# Shaping a nanobody against an SCP2 domain

The starting design is a 125-residue nanobody that finds no settled position when modelled against its target, an SCP2 domain-containing protein from Micromonosporaceae. Every structure here is predicted, and every effect comes from a computed assessment of the interface rather than a measurement.

Target sequence: MDPTTEFFEGLNHRPPDPLLGKIRGTVRFELEQGREVETWLLVLSAGSVSATQTDRSADCTVRAARDVFNEIASGRANPFASLLRNRLTVEGKLTLYSYLNHLVPGPPGAHEPRHWARDRGRR

Starting nanobody: EVQLVESGGGVVQPGGSLRLSCAASGFTFGDYFDYWYRQAAGIERELIAYILSDGSTWYVDSVKGRFTISRDNSENTMYLQMNSLRAEDTGLYYCARLVFREDDDGNITRQQSHWGQGTLVTVSS

In silico complex, binder last:
């Protein structure tokens, strides 16, 4: 399973996060690969996040090449740094995009969170 | 009307330290994110660190563990502590602020980025 698919599908199995408890909204991702566009919709509500491939409008829309997002989903690139470097575009509620920092993995080996290591150990 | 003023640059030997400051004034409403760029001669501008409104930070790999970004909201000043400086850190360092505003529908529109004039850091033996 590639990093992009693993990231979105993994979001549906996360326990509620207190940092997201007051955040509510939707983020649409349009990930381009060749002439194809892969669409994901994230819904943030009551400390929970879910991801589906529903094609509808959102409070925040992220457009990126799919390989750029693979770097983010694997922890090789930071989401907000990628925006500041103009490697992707964000329209709408930018504060929803900034919360992506709490959702993506950290760099491999540098900031391995105990919870990520715990998941690997449980499998 | 809005200003970002860098200070603290200078000449330092390899292994030395410098602390850069970025004083902000004239910003009234909206959310903002603060960041540092640097530019060496003949090289494209490089984003090196940012600090978000919630205090979370990021660093480019080449400075991780050596540089620390921080902000004092009571002084409206951002800092970059640079330790273990290397020759490749030589360059013009700019602070920047990206300001946002929320429209009536709750959408946040990127208003504009503001840059200071830069402060020169020279690392040489």
């Amino acid at each position: 399973m590639d990093p992009t698919t693993e990231f979105f599908e993994g979001l549906n199995h996360r326990p509620p996060d207190p940092l997201l408890g007051k955040i509510r909204g939707t983020v649409r991702f349009e990930l381009e690969q060749g002439r194809e566009v892969e669409t994901w919709l994230l819904v943030l509500s009551a400390g929970s996040v879910s991801a589906t491939q529903t094609d509808r409008s959102a409070d925040c829309t992220v457009r990126a090449a799919r390989d750029v997002f693979n770097e983010i989903a694997s922890g090789r690139a930071n989401p907000f740094a990628s925006l500041l470097r103009n490697r992707l575009t964000v329209e709408g509620k930018l504060t929803l995009y900034s919360y992506l920092n709490h959702l993506v993995p950290g760099p491999p080996g540098a900031h391995e969170p105990r919870h990520w290591a715990r998941d690997r150990g449980r499998r | 009307e809005v200003q970002l003023v860098e200070s603290g640059g200078g000449v330092v030997q390899p292994g030395g330290s410098l602390r850069l400051s970025c004083a902000a004034s004239g910003f009234t409403f909206g959310d903002y994110f603060d960041y540092w760029y640097r530019q060496a001669a003949g090289i494209e501008r490089e984003l090196i660190a940012y600090i978000l409104s919630d205090g979370s930070t990021w660093y480019v790999d080449s400075v991780k563990g050596r540089f620390t970004i921080s902000r004092d909201n009571s002084e409206n000043t951002m800092y970059l502590q640079m330790n273990s400086l290397r020759a490749e850190d030589t360059g013009l360092y700019y602070c920047a602020r990206l300001v946002f505003r929320e429209d009536d529908d709750g959408n946040i529109t990127r208003q504009q980025s503001h840059w200071g004039q830069g402060t020169l850091v020279t690392v040489s033996s």

Numbering runs sequentially along each chain, without an antibody scheme. All substitutions are in the binder, and each trial is built on and compared with the running best.

## The binding loops

If we make E102->L in CDR3, do we lose affinity? Yes, predicted affinity falls. An acidic side chain becomes hydrophobic, but neither version docks reliably, so contacts cannot explain the drop. The start remains the running best.

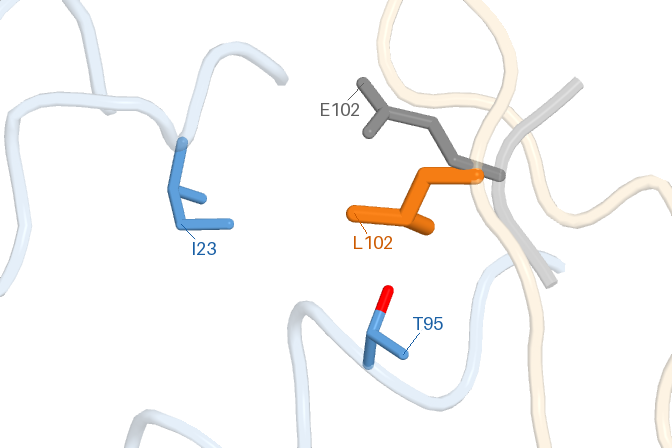
E102->L near target I23 and T95, with the old side chain gray, the new one orange and target residues blue. Dashes in these pictures mark polar contacts in a single prediction; the text goes by what most predictions agree on, which may be fewer bonds.

What is the expected binding outcome of Y35->D, Y50->S and D105->G? Probably diminished binding. CDR1 and CDR2 each lose an aromatic ring, and CDR3 loses a charge. With placement still uncertain, the cause is unclear, and we keep none of them.

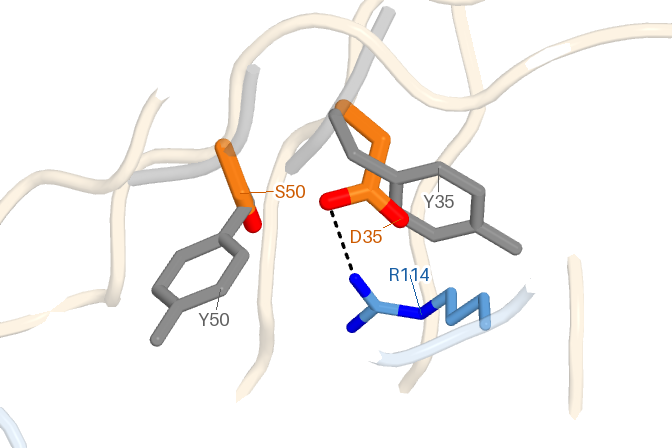
Y50->S and Y35->D, shown with target R114.

How do I108->F and Q111->Y in CDR3 alter the interaction with the target? The predicted interaction is enhanced. A defined pose appears: F108 rests against target G92, while Y111 hydrogen-bonds to the backbone of target V90 and touches target L94. Either ring may help seat the loop, and the pair enters the running best.

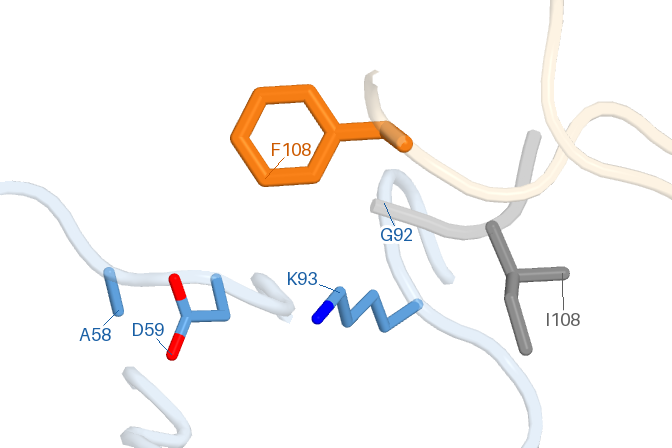
I108->F beside target D59, G92 and K93.

Do Y35->I in CDR1 and L52->F in CDR2 damage binding? They do; modelled binding suffers. Position 35 still meets target L84, and position 52 target F80, but the binder shifts. Its F33 gains contact with target L84, while hydrogen bonds from Y50 to target N101 and from Y111 to target V90 disappear. Those losses may outweigh the new packing, and the pair is dropped.

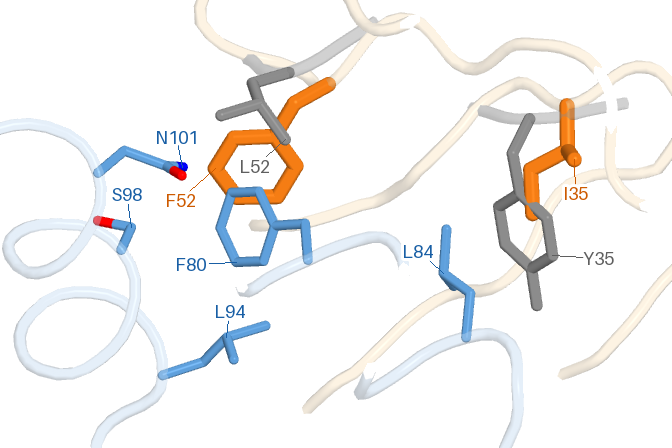
L52->F and Y35->I near target F80, L84 and N101.

## CDR3 and the target surface around V90 and L94

Does Y111->E reduce the binder's affinity? Yes, predicted affinity seems to decrease sharply. Tyrosine reaches both the target's V90 backbone and its L94, whereas the glutamate variant has no dependable pose. A negative charge plausibly suits this partly hydrophobic spot poorly, so Y111 stays.

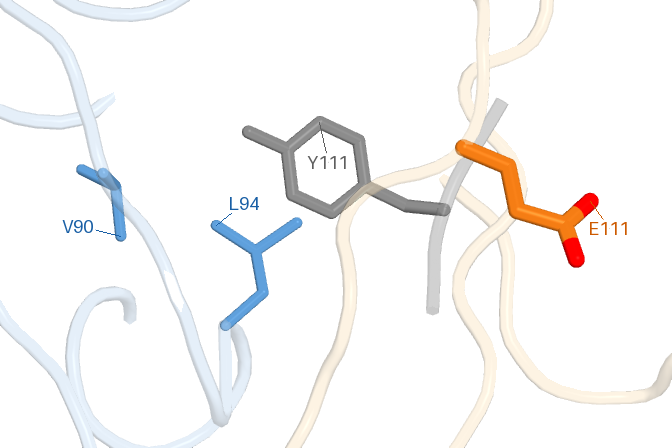
Y111->E beside target V90 and L94.

Verdict on L98->I in CDR3? Strongly detrimental, by prediction. L98 only grazes target F80 and L94, yet its isomer leaves the binder without a clear placement. Such light contacts do not explain the loss; branching closer to the backbone might disturb the loop. Leucine stays.

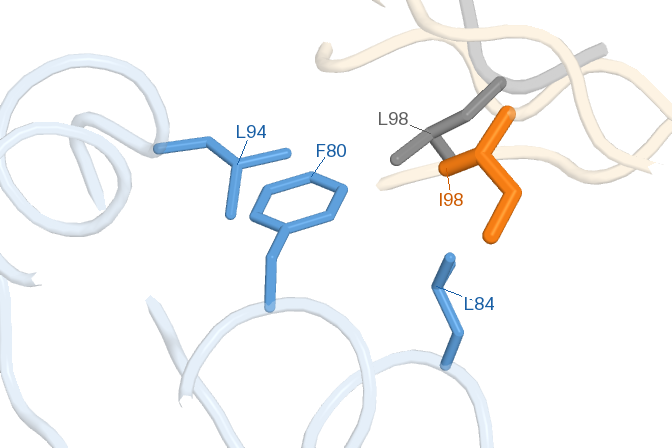
L98->I near target F80, L84 and L94.

If we make F108->L, do we lose affinity? Yes, computed affinity falls steeply. The ring lying against target G92 is gone, and docking becomes uncertain. In this version of the loop, a flat ring may fit the glycine's exposed backbone better. We keep F108.

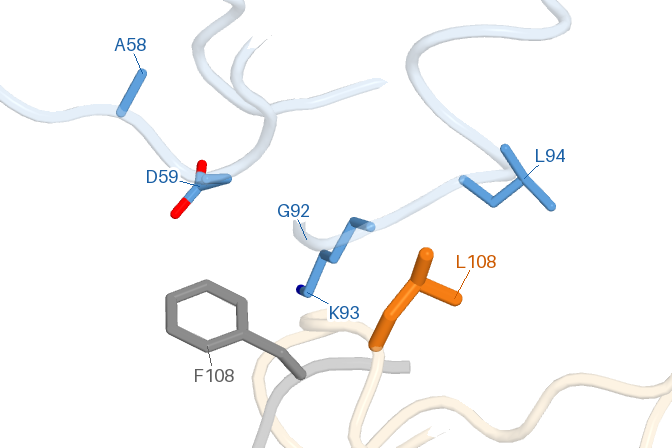
F108->L beside target G92, K93 and L94.

What should we expect from Y35->L with Y111->D? Probably much weaker predicted binding. One substitution removes a ring from target L84, the other removes the tyrosine bridging target V90 and L94, and no reliable pose remains. Acid at 111 echoes the glutamate trial, though either change could be responsible. Neither is kept.

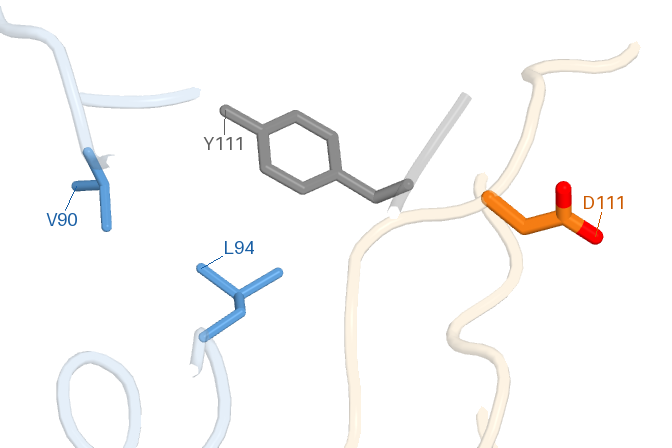
Y111->D beside target V90 and L94.

## The target helix around F80 and L84, and its neighbours

How does Y50->G in CDR2 alter the interaction? It is greatly diminished in the model. Y50 hydrogen-bonds to target N78 and N101 and lies against target N78, F80, A81 and L84. Glycine offers neither a ring nor a hydroxyl, which likely explains why the pose dissolves. Y50 stays.

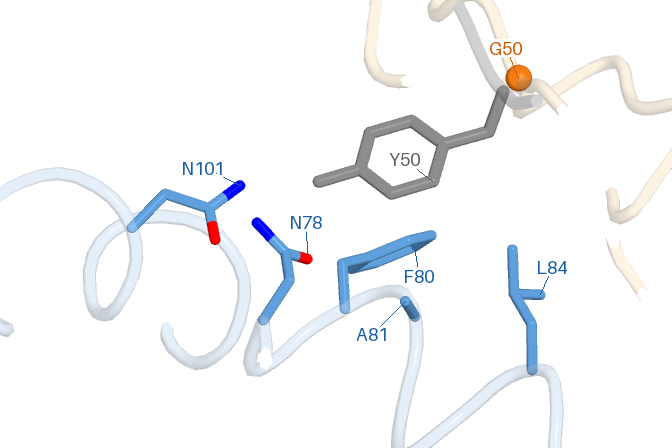
Y50->G among target N78, F80, A81, L84 and N101.

Do Y35->R, Y50->W and T109->L damage binding? They do; predicted binding suffers badly. Arginine brings charge to a position facing hydrophobic target L84, tryptophan adds bulk without Y50's hydroxyl, and T109 in CDR3 has no consistent contact to lose. The variant fails to settle and is set aside, with no single culprit isolated.

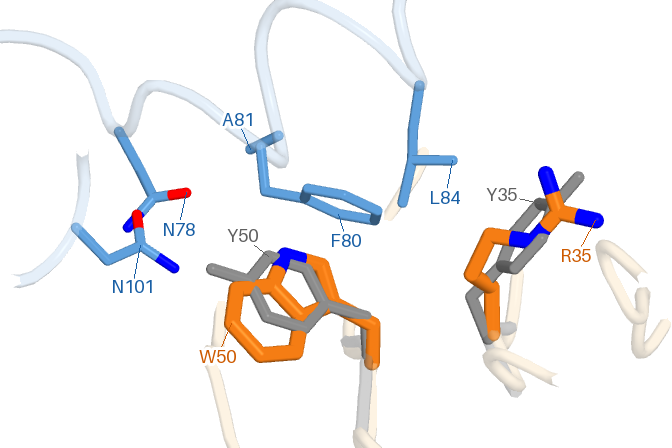
Y50->W and Y35->R near target N78, F80 and L84.

Do Y32->S, F108->I and Y111->R reduce affinity? Yes, computed affinity seems to drop a long way. Y32 in CDR1 makes no lasting contact, but the other two rings cover target G92, V90 and L94. Their removal may be why docking becomes unreliable. The running best is unchanged.

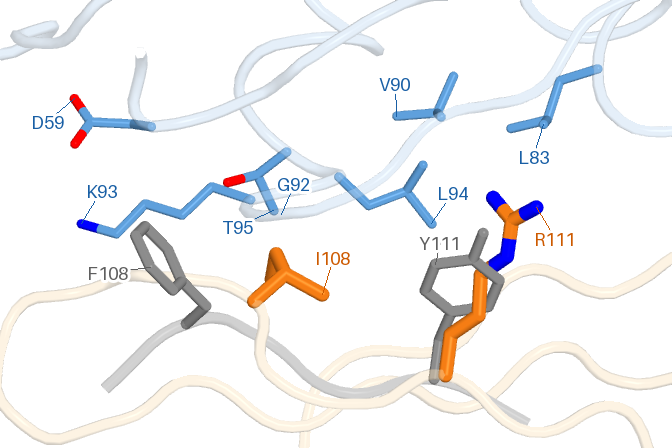
F108->I and Y111->R near target V90, G92 and L94.

Verdict on F33->I in CDR1? Beneficial, by prediction. Phenylalanine contacts target F80, while isoleucine reaches both F80 and L84. The binder shifts, bringing its L98 against target L84 but giving up F108's packing on target G92 and Y111's bond to target V90. The smaller side chain may allow a closer fit to the helix. I33 joins the running best.

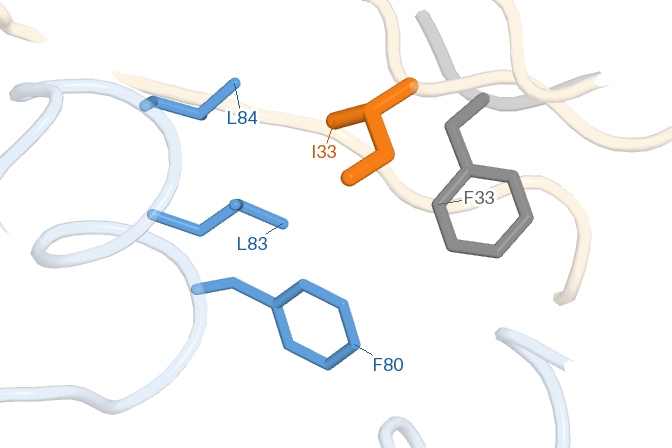
F33->I beside target F80, L83 and L84.

If we make Y35->F, L98->I and F100->Y, do we lose affinity? Yes, predicted affinity falls heavily. Binder Y35 contacts target L84, binder L98 meets target L83 and L84, and F100 in CDR3 meets target L94. Each change looks conservative, yet together they leave no clear pose. The earlier trial makes L98->I a suspect without clearing the others. All are dropped.

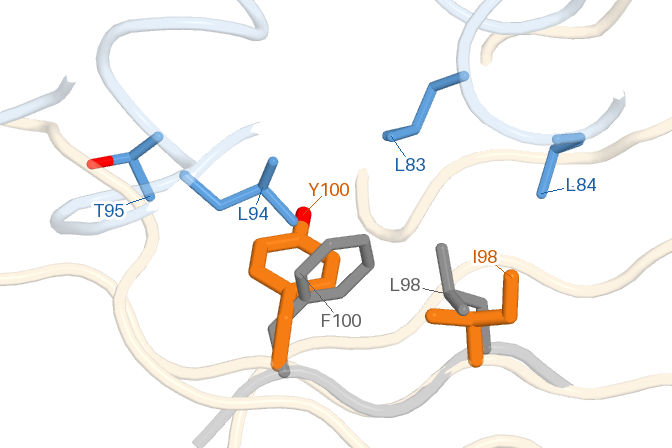
L98->I and F100->Y near target L83, L84 and L94.

## CDR3 along the target's strand, loop and helices

What is the expected outcome of F108->H? Probably greatly diminished binding. F108 now only brushes target E91 and G92, so its contacts hardly explain why the more polar histidine unsettles the complex. The running best stands.

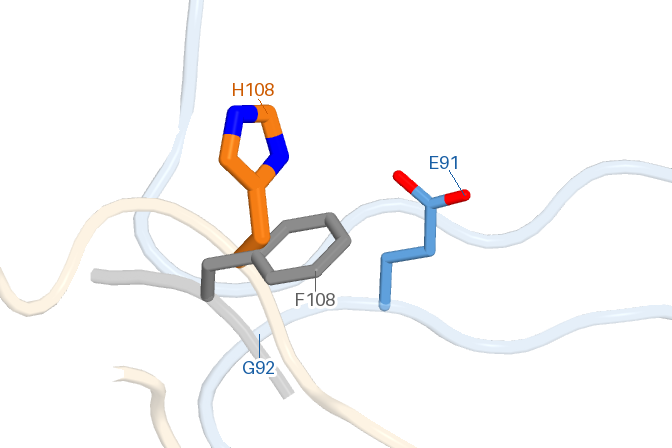
F108->H beside target E91 and G92.

How do E102->L, F108->I and Y111->Q alter the interaction? The predicted interaction is greatly enhanced. The three old side chains only skim the target. In the shifted pose, L102 presses on target L94, I108 packs against target V90 and L94, and Q111 hydrogen-bonds to the target's V90 backbone.

The loop's main chain also engages. Binder I108 and G106 form backbone-to-backbone hydrogen bonds with target G92 and L94 respectively, the backbone of D105 bonds to target K93, and N107 rests on target G92. All three substitutions carry forward. Two restore starting residues, so this design differs from the first trial's variant only by I33, suggesting that this CDR3 arrangement depends on how CDR1 sits.

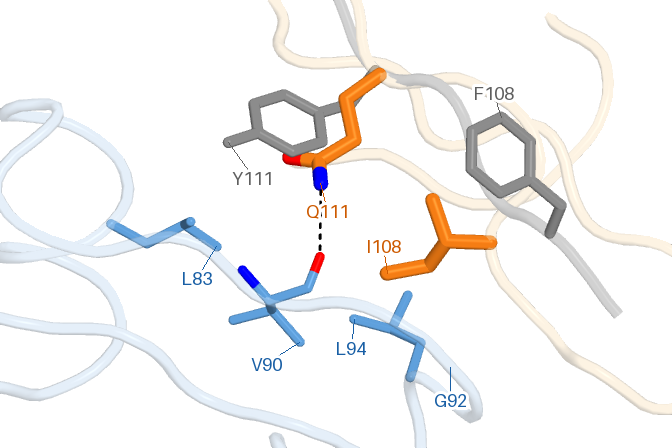
F108->I and Y111->Q near target V90, G92 and L94.

Does Q112->Y in CDR3 damage binding? It does; modelled binding suffers severely. Neither residue touches the target consistently, but the pose moves. Although I108 gains packing on target G92, L102 and G106 lose their contacts with target L94, and N107 loses a hydrogen bond to the target's K93 backbone. The ring seems to act indirectly, through loop shape. Q112 stays.

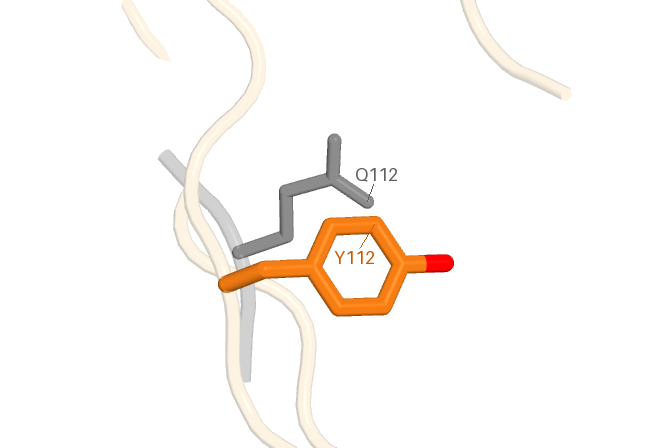
Q112->Y, with no target residue close enough to show.

Do D31->P and L98->F reduce affinity? Yes, predicted affinity seems to decrease greatly. D31 in CDR1 scarcely reaches target L94, while L98 fits against target L83 and L84. Proline could constrain CDR1, or phenylalanine could crowd the helix. The variant has no trustworthy pose and is discarded.

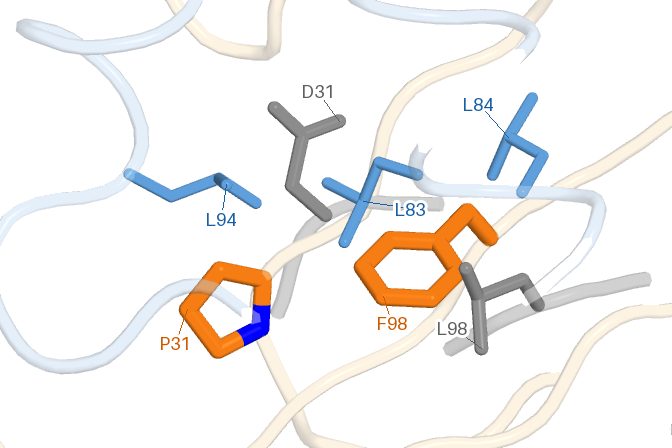
L98->F and D31->P near target L83, L84 and L94.

## The whole interface

The overall best comes from the trial combining E102->L, F108->I and Y111->Q. Its net changes from the start are just F33->I and E102->L, yet it ranks far higher and has a confidently predicted interface.

Final nanobody: EVQLVESGGGVVQPGGSLRLSCAASGFTFGDYIDYWYRQAAGIERELIAYILSDGSTWYVDSVKGRFTISRDNSENTMYLQMNSLRAEDTGLYYCARLVFRLDDDGNITRQQSHWGQGTLVTVSS

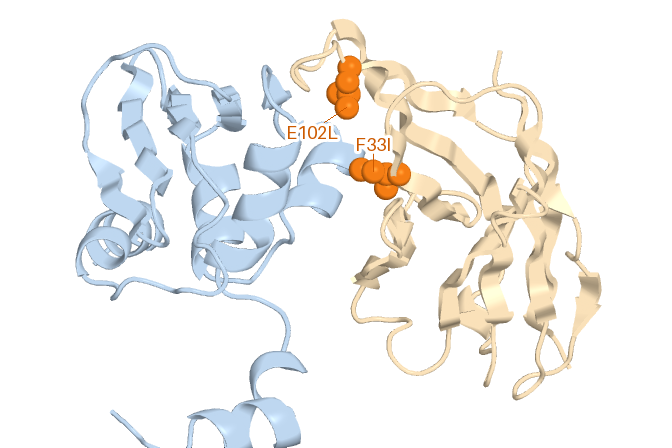
The final complex, target pale blue and binder pale orange, with the F33->I and E102->L side chains as orange spheres.

The predictions favor hydrophobic cover for the target helix around F80, A81, L83 and L84, supplied by binder I33, Y35, Y50, L52, W58, L98 and framework L47. Single substitutions support isoleucine over phenylalanine at 33, leucine over isoleucine at 98, and keeping Y50, which also hydrogen-bonds to target N78. Y35 looks worth keeping, though it is only ever changed alongside other positions.

They also favor a CDR3 that surrounds target L94 with hydrophobic F100, L102 and I108, while its backbone and the neutral, polar N107 and Q111 hydrogen-bond along target V90 to L94. Preferences at 102, 108 and 111 appear to depend on the rest of the binder and are best judged together. The predictions argue against charge at 111, histidine at 108, stripping the side chain from 50, and tyrosine at 112, even though that position makes no steady contact.